# Nanobody replacements against a fungal phosphatase domain

The target is a phosphotyrosine protein phosphatase I domain-containing protein from Basidiomycota.

Target sequence: MSGPAETKVLAVCLGNICRSPMAEGVLKQIKDENNLPVFVESAGTAAYHEGEYADERTISTLLNHGITMDSLARKVRQSDFNEFDHILAMDGSNLSNLLKIAPKNCKADVKLFGSYGDGKAIQDPYYGGQMGFSKTYEQCLKYGKAFYESLGYTLNAI

Starting nanobody (numbered sequentially along the chain): QVQLVESGGGLVQAGGSLRLSCAASGSTRIFEVMGWYRQAPGKQRDFLAVILLSGRIYYADSVKGRFTISRDNAKNTAYLQMNSLKVEDTAVYYCAANFRVNGQFSYWGQGTQVTVSS

Computed backbone of the complex, before any changes:
């Protein structure tokens, strides 16, 4: 099942229906375009939407960029902190909640996703209309490229 | 080598219907995901519809209610039924597919022209 030297990345927001599925889709796009040995998943800090598909606006935004998303929402598990190498929080609240539940011997590097770029949070786009989802995509693309570069990869121009 | 070939395009009057087909060749595997896009001259490629092997379907708002995607898994073929066609539906229509869900489409057809006249 596991490939040698595969880096495991988990994107995390509150409900796992808007932001973290967007991040998952974009991170997969970048790794596929560059043939990177990376496994990507997403989860939420809360279980509100467990078992639900991503928000239709997230799905449609990703589809406009040729990316499918059919993963079901799930809550972060205690085991994620030792299974994943990187856990990427969408905002400061997500980060705070993750750090509260991380075990003392946490393997994962838990950081704000935006810390790889301009340091900004990816705000919850739920109330912001379609423009908010497009902005989320753009942030995920910028931060995702910077994240992979921080791991030592050279990315092909898109 | 896996190839996607679209067929069924052509000239049709506004209000009319067309049925597009996308047949795969060079693969014994069934695609997990098949979809349709279009591109009008000078515009970006637009998403239209996608169907997963599970049966789940997503439509762009612009075609919902007018277009219907379906697939024949035995033939590894997707279809796009286009009803109530409008002049603004004029474009090159592309089939896309992938053997995995949750990711970028890996296979694209060369496209078929659809022209809707007033």
């Amino acid at each position: 099942m596991s490939g040698p030297a595969e880096t495991k990345v988990l994107a995390v927001c509150l409900g796992n229906i808007c932001r973290s599925p967007m991040a998952e889709g974009v991170l997969k796009q970048i790794k596929d375009e560059n043939n990177l040995p990376v496994f990507v998943e997403s989860a939420g800090t809360a279980a509100y939407h467990e078992g639900e598909y991503a928000d239709e606006r997230t799905i449609s935004t990703l589809l406009n960029h040729g990316i499918t998303m059919d993963s079901l929402a799930r809550k972060v598990r205690q085991s994620d902190f030792n299974e994943f190498d990187h856990i990427l929080a969408m905002d400061g609240s997500n980060l705070s909640n993750l750090l509260k539940i991380a075990p003392k011997n946490c393997k994962a590097d838990v950081k704000l996703f935006g810390s790889y770029g301009d340091g900004k949070a990816i705000q919850d786009p739920y109330y912001g209309g379609q423009m908010g989802f497009s902005k989320t995509y753009e942030q995920c693309l910028k931060y995702g490229k910077a994240f992979y570069e921080s791991l030592g990869y050279t990315l092909n121009a898109i | 080598q896996v190839q996607l070939v679209e067929s069924g395009g052509g000239l049709v009057q506004a209000g009319g219907s067309l049925r597009l087909s996308c047949a795969a060749s060079g693969s014994t595997r069934i695609f997990e995901v098949m979809g349709w896009y279009r591109q009008a001259p000078g515009k970006q490629r637009d998403f239209l519809a996608v169907i997963l092997l599970s049966g789940r379907i997503y439509y762009a708002d612009s075609v919902k209610g007018r277009f219907t995607i379906s697939r024949d898994n035995a033939k590894n073929t997707a279809y796009l039924q286009m009803n109530s066609l409008k002049v603004e539906d004029t474009a090159v229509y592309y089939c896309a597919a992938n053997f995995r869900v949750n990711g970028q489409f890996s296979y694209w057809g060369q496209g078929t022209q659809v022209t809707v006249s007033s």

All structures here are predicted, and every effect comes from comparing modelled interfaces rather than from measurement.

## CDR2 and CDR3 around the target's D70 loop

The mutant combining R100Q and N102R in CDR3 is a much poorer predicted binder than its parent, the starting nanobody. In the parent, binder N102 hydrogen-bonds to target T68, D70 and S71 and packs against M69, while R100 only grazes target D32. The mutant has no reliable pose. A long arginine may not fit where the compact asparagine sits, but the two effects cannot be separated.

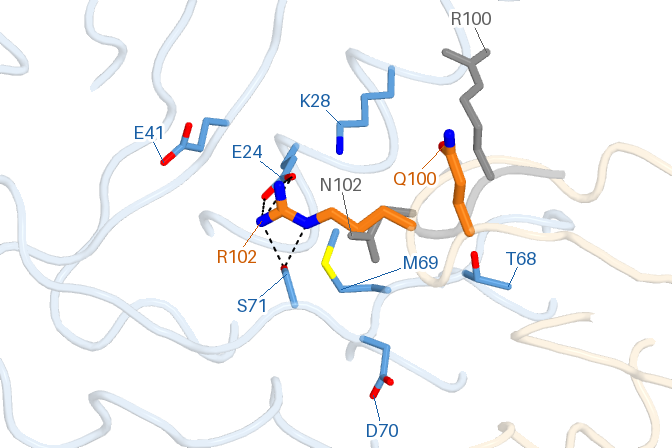
N102R and R100Q near target T68, M69, D70 and S71, with old side chains gray, new ones orange and target residues blue. These views use one predicted model apiece and draw its polar contacts as dashes; the text goes by what most predictions agree on, which may be fewer bonds.

With L52W in CDR2 and N102S and Q104F in CDR3, the nanobody is predicted to bind better. W52 keeps the leucine's contact with target D70 and also reaches T68. S102 retains only the hydrogen bond to the D70 backbone, and F104 still packs on Q29 but exchanges E33 for G66. Binder Y58 gains packing on target E56 and loses its hydrogen bond to D70. Added packing may outweigh the lost bonds, and all three replacements enter the new parent.

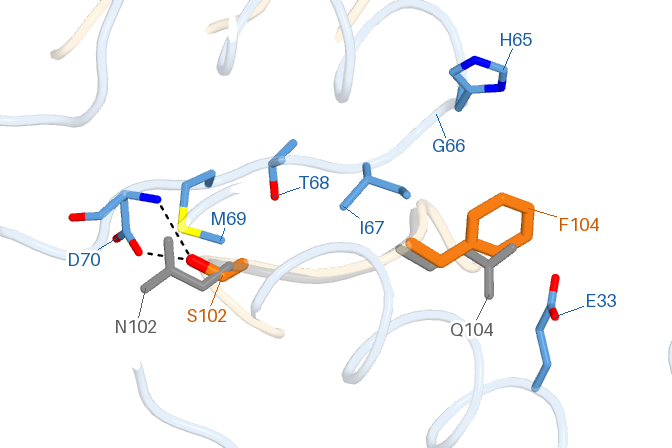
Q104F and N102S beside target E33, G66, T68 and D70.

R56L, in CDR2, gives a far poorer predicted binder. Leucine still packs against target Y53, but cannot make the arginine's hydrogen bond to the M69 backbone. Packing alone appears insufficient here, so the parent keeps R56.

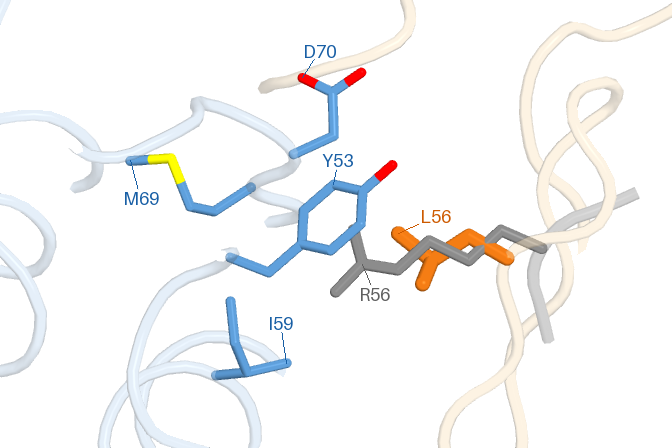
R56L with target Y53, M69 and D70.

The W52Y mutant is predicted to bind worse. Tyrosine touches target D70 but no longer T68, and binder Y58 loses its packing on target L63. An aromatic ring evidently does not guarantee the contacts that tryptophan makes, and W52 stays.

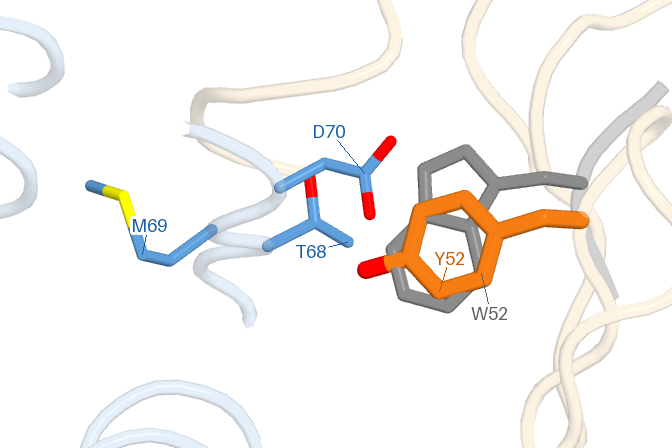
W52Y against target T68, M69 and D70.

## The helix face at L63 and its flanking contacts

Pairing Y58D in CDR2 with R100G makes a much poorer predicted binder. The parent's Y58 lies across target E56, I59, S60 and L63 and hydrogen-bonds to the E56 backbone, while R100 now forms a salt bridge with target D32. The model cannot place the mutant with confidence. Aspartate would bring a negative charge to a partly hydrophobic patch beside E56, and glycine cannot form the salt bridge, so either could be responsible.

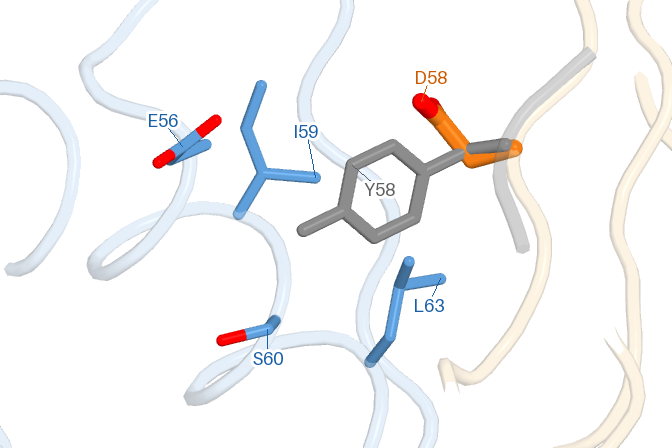
Y58D facing target E56, I59, S60 and L63.

Y58F together with S102N is predicted to bind better. F58 covers the same helix residues as tyrosine, without the hydrogen bond to target E56. The restored N102 keeps the bond to the D70 backbone, adds one to S71 and packs on M69 and D70. The tyrosine hydroxyl seems dispensable, though the gain may come from either position. Both replacements carry forward.

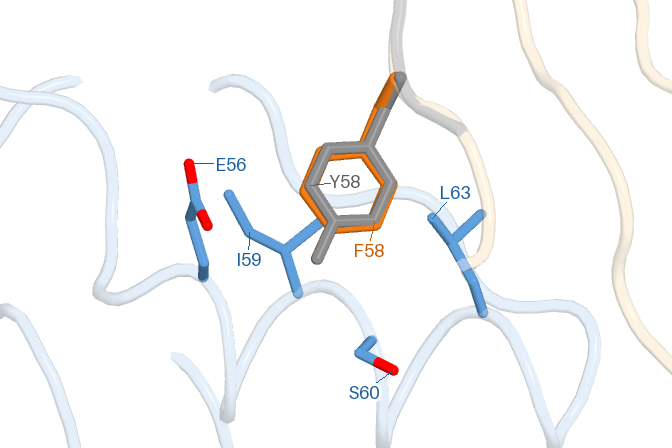
Y58F over target E56, I59, S60 and L63.

A mutant carrying E32K, W52F and F104Q is predicted to bind about as well as the parent. Binder position 32, in CDR1, makes no lasting target contact with either charge. F52 packs on target T68 and D70, as tryptophan does. Q104 hydrogen-bonds to E33 but gives up Q29 and G66, while F58 loses E56 and S60 and N102 loses its packing on D70. These changes may offset one another, and the parent is retained.

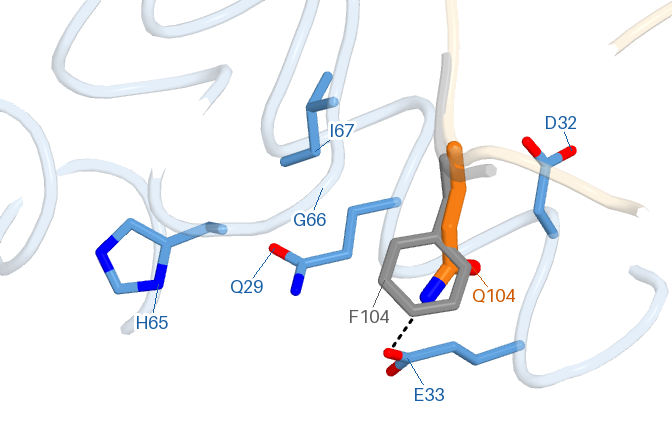
F104Q near target Q29, E33 and G66.

Combining F58H with N102S yields a poorer predicted binder. Histidine still packs on target E56, I59 and L63 and hydrogen-bonds to S60, but serine again keeps only the bond to the D70 backbone. Binder R56 gains a bond to the M69 backbone, and F104 loses E33. The more polar ring, the shorter side chain at 102, or both may account for the decline.

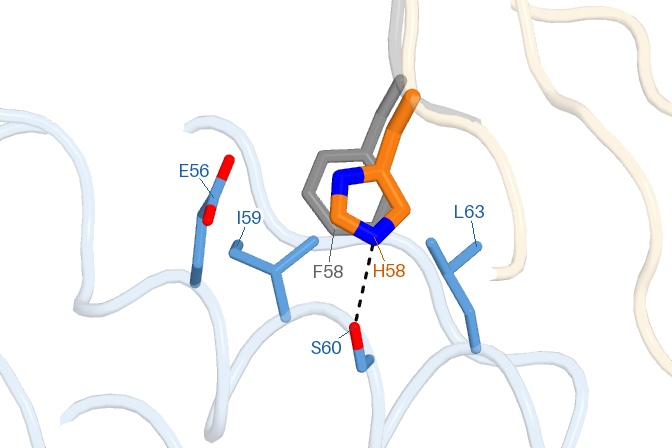
F58H alongside target E56, I59, S60 and L63.

## CDR3 between D32 and T68

The replacements W52K, R100Y and G103S make a mutant that is predicted to bind far worse. K52 forms a salt bridge with target D70 but loses T68. Y100 has no steady contact in place of the salt bridge to D32. S103 keeps the glycine's backbone bonds to T68 and adds a hydrogen bond to D32, while another backbone bond to T68 passes from binder V101 to N102. The new polar contacts apparently do not repay what is lost at 52 and 100.

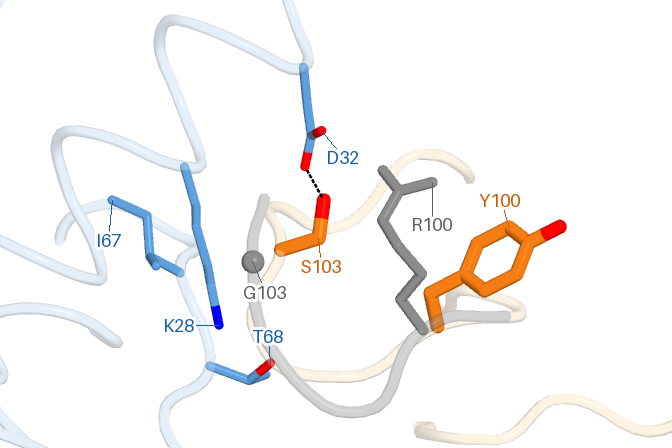
G103S and R100Y near target K28, D32 and T68.

G103W alone is a poorer predicted binder. The backbone bonds to target T68 survive, and tryptophan adds packing on K31 and D32. Binder N102 gains a bond to the S71 backbone and F104 gains D32 and I67, but W52 loses T68. The bulky ring may shift the fit at the expense of that contact, so the parent keeps glycine.

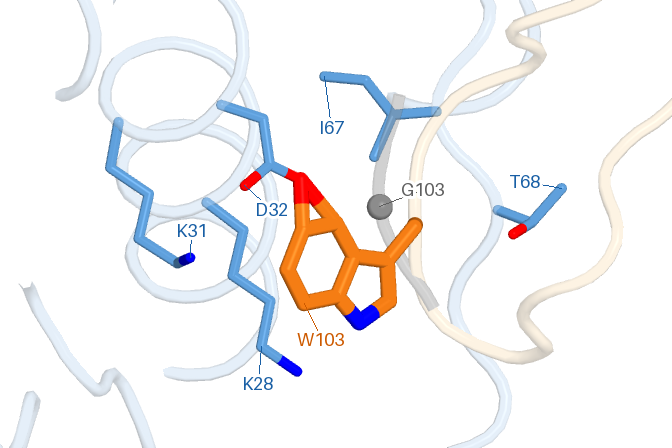
G103W among target K31, D32, I67 and T68.

The F104L mutant is predicted to bind better. Phenylalanine packs on target Q29, E33 and G66, whereas leucine packs only on E33 and forms a hydrogen bond to D32 through its own backbone. The smaller side chain may let the loop settle into position for that bond. L104 becomes part of the parent.

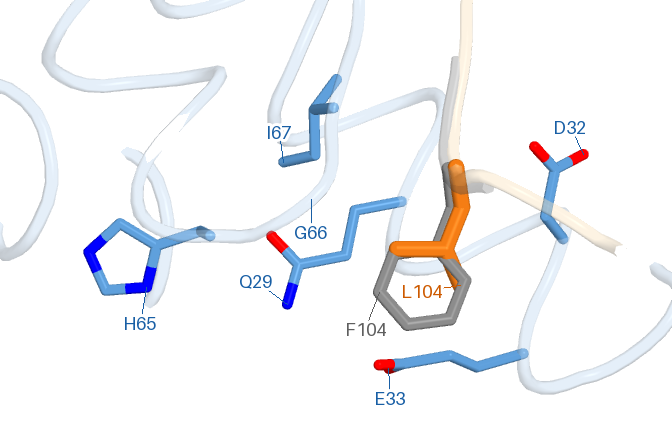
F104L beside target Q29, D32, E33 and G66.

Introducing L104Y and F105N produces a much poorer predicted binder. Y104 returns to the phenylalanine's contacts with target Q29, E33 and G66 and loses the bond to D32. N105 keeps the backbone pairing with G66 and adds a side-chain bond to it, but the packing of F105 on G66 and T68 disappears. Both losses plausibly contribute.

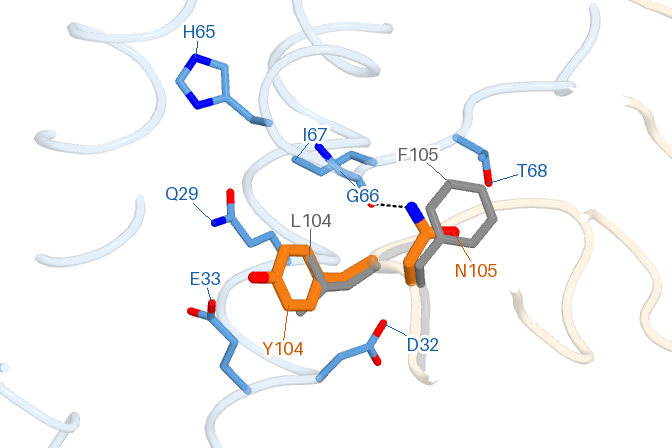
L104Y and F105N along target Q29, D32, E33, G66 and T68.

## Packing and polar contacts from L63 to S71

W52L, a return to the starting residue, is predicted to bind worse. Leucine contacts target D70 but not T68. Like tyrosine earlier, it suggests that covering T68 is what makes tryptophan useful, and W52 remains.

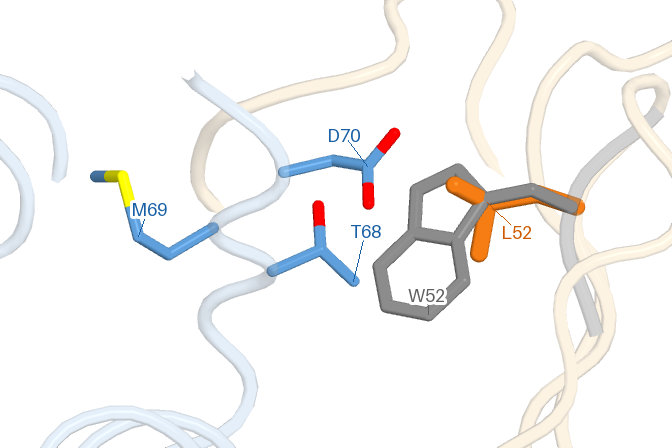
W52L next to target T68, M69 and D70.

With V50N, F58K and G103F, the nanobody is a far poorer predicted binder. In the parent, V50 and F58 of CDR2 both pack on target L63, and G103 bonds to T68 through its backbone. No trustworthy pose emerges for the mutant. Polar groups around a leucine and added bulk at 103 are both plausible causes.

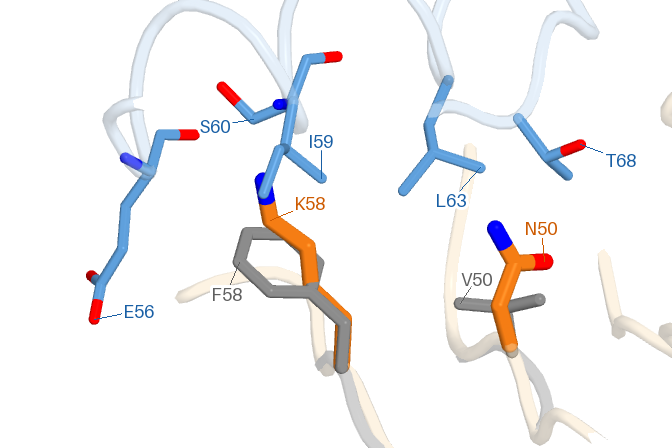
F58K and V50N near target I59, S60 and L63, with the mutant laid onto the parent's pose.

The mutant bearing F58Y, G103F and F105V is predicted to bind much worse. Y58 packs only on target I59 and L63. F103 packs on Q29, G66 and I67 but loses the backbone bonds to T68, and V105 touches G66 without the backbone pairing or the T68 contact. Binder N102 gains K28, but V33 loses T68, V101 loses D70 and the R56 salt bridge to D70 breaks. This suggests that CDR3 has slipped out of register, though no single replacement can be blamed.

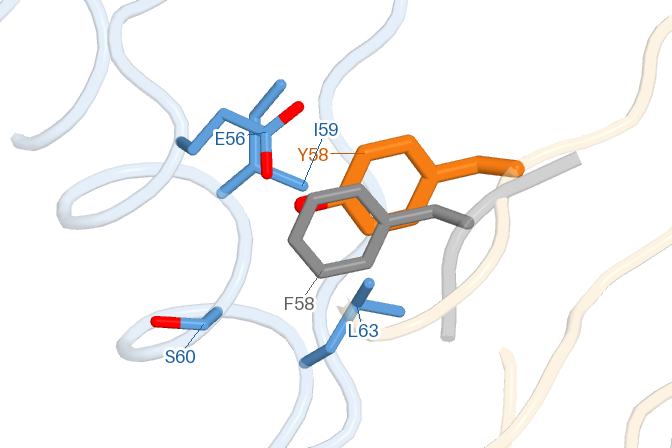
F58Y at target E56, I59, S60 and L63.

N102I makes a poorer predicted binder. Isoleucine packs on target K28, M69, D70 and S71, but cannot reproduce the asparagine's hydrogen bonds to the D70 backbone and S71. Binder W52 also loses T68, and L104 loses its bond to D32. The site appears to value the amide above wider hydrophobic contact, and N102 is kept.

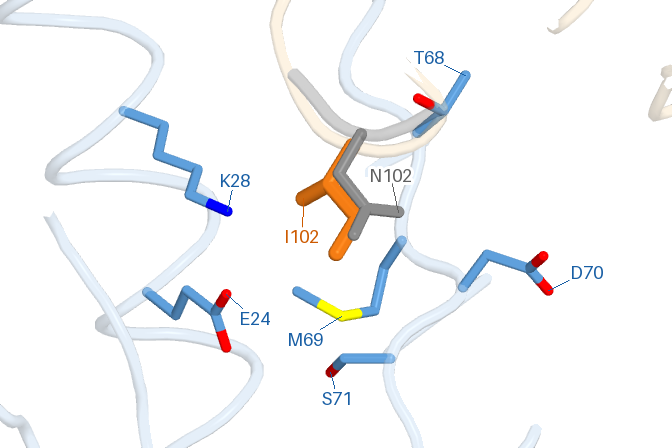
N102I surrounded by target K28, M69, D70 and S71.

Together, V50S, F58Y and L104S are predicted to make the nanobody bind far worse. S50 only brushes target L63, and Y58 holds I59 and L63 but not E56 or S60. S104 loses D32 and E33, making only faint contact with Q29, G66 and I67. Binder N102 gains a bond to the S71 backbone, which probably cannot make up for thinner packing in both CDR2 and CDR3.

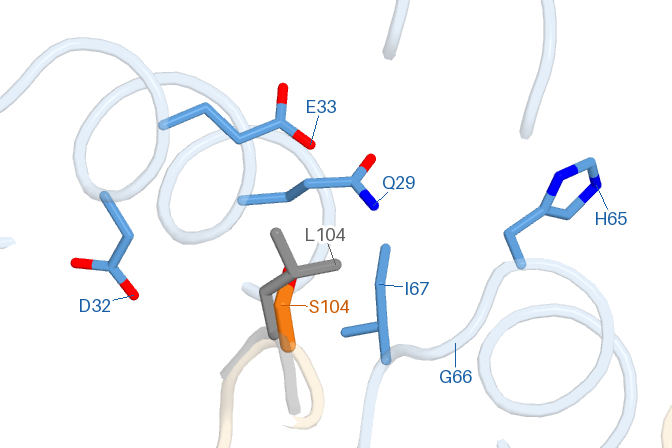
L104S near target Q29, D32, E33 and G66.

R56N is a much poorer predicted binder. The parent's arginine packs on target Y53 and forms a salt bridge with D70, while the asparagine mutant has no dependable pose. Taken with R56L, this suggests that the site needs arginine's reach and charged tip, which neither shorter, neutral residue supplies.

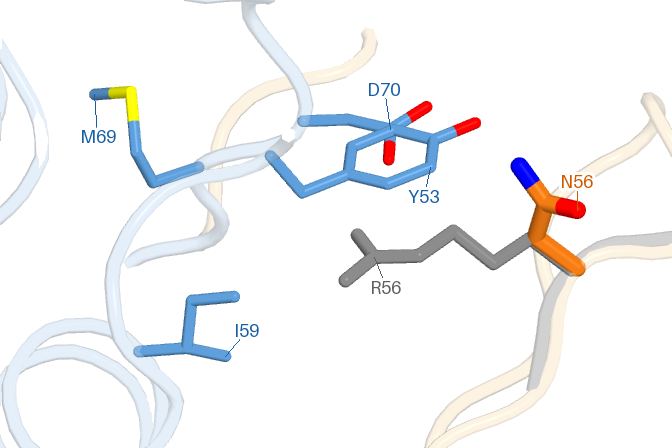
R56N near target Y53, M69 and D70, with the mutant laid onto the parent's pose.

## What the target wants from a binder

The best design is the parent established by F104L. It differs from the start by L52W, Y58F and Q104L, has a confidently modelled interface and is predicted to bind far better.

Its sequence: QVQLVESGGGLVQAGGSLRLSCAASGSTRIFEVMGWYRQAPGKQRDFLAVIWLSGRIFYADSVKGRFTISRDNAKNTAYLQMNSLKVEDTAVYYCAANFRVNGLFSYWGQGTQVTVSS

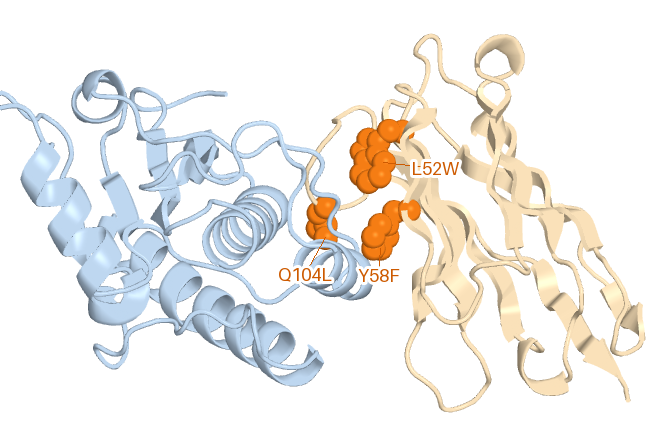
The whole complex, with the target pale blue, the binder pale orange and side chains that differ from the start as orange spheres.

On the target's helix, the predictions favor hydrophobic cover for L63 from binder F47, V50 and F58, with framework Y37 bonding to its backbone. At the adjoining loop, they favor a ring at binder position 52 that spans T68 and D70, with tryptophan the best supported, and arginine at 56 to reach Y53 and D70.

In CDR3, they favor N102 for hydrogen bonds to target D70 and S71, glycine at 103 paired with the T68 backbone, and the medium-sized L104 beside D32 and E33. R100, paired with D32, and F105, lying on G66 and T68, also look worth keeping, although they were only replaced in combinations.

The predictions argue against shorter, neutral residues at 56, a hydrophobic substitute at 102, bulk at 103 and, less certainly, polar residues at 50 and 58. Extra contacts do not seem to help when they cost the binder its hold on target T68 and D70.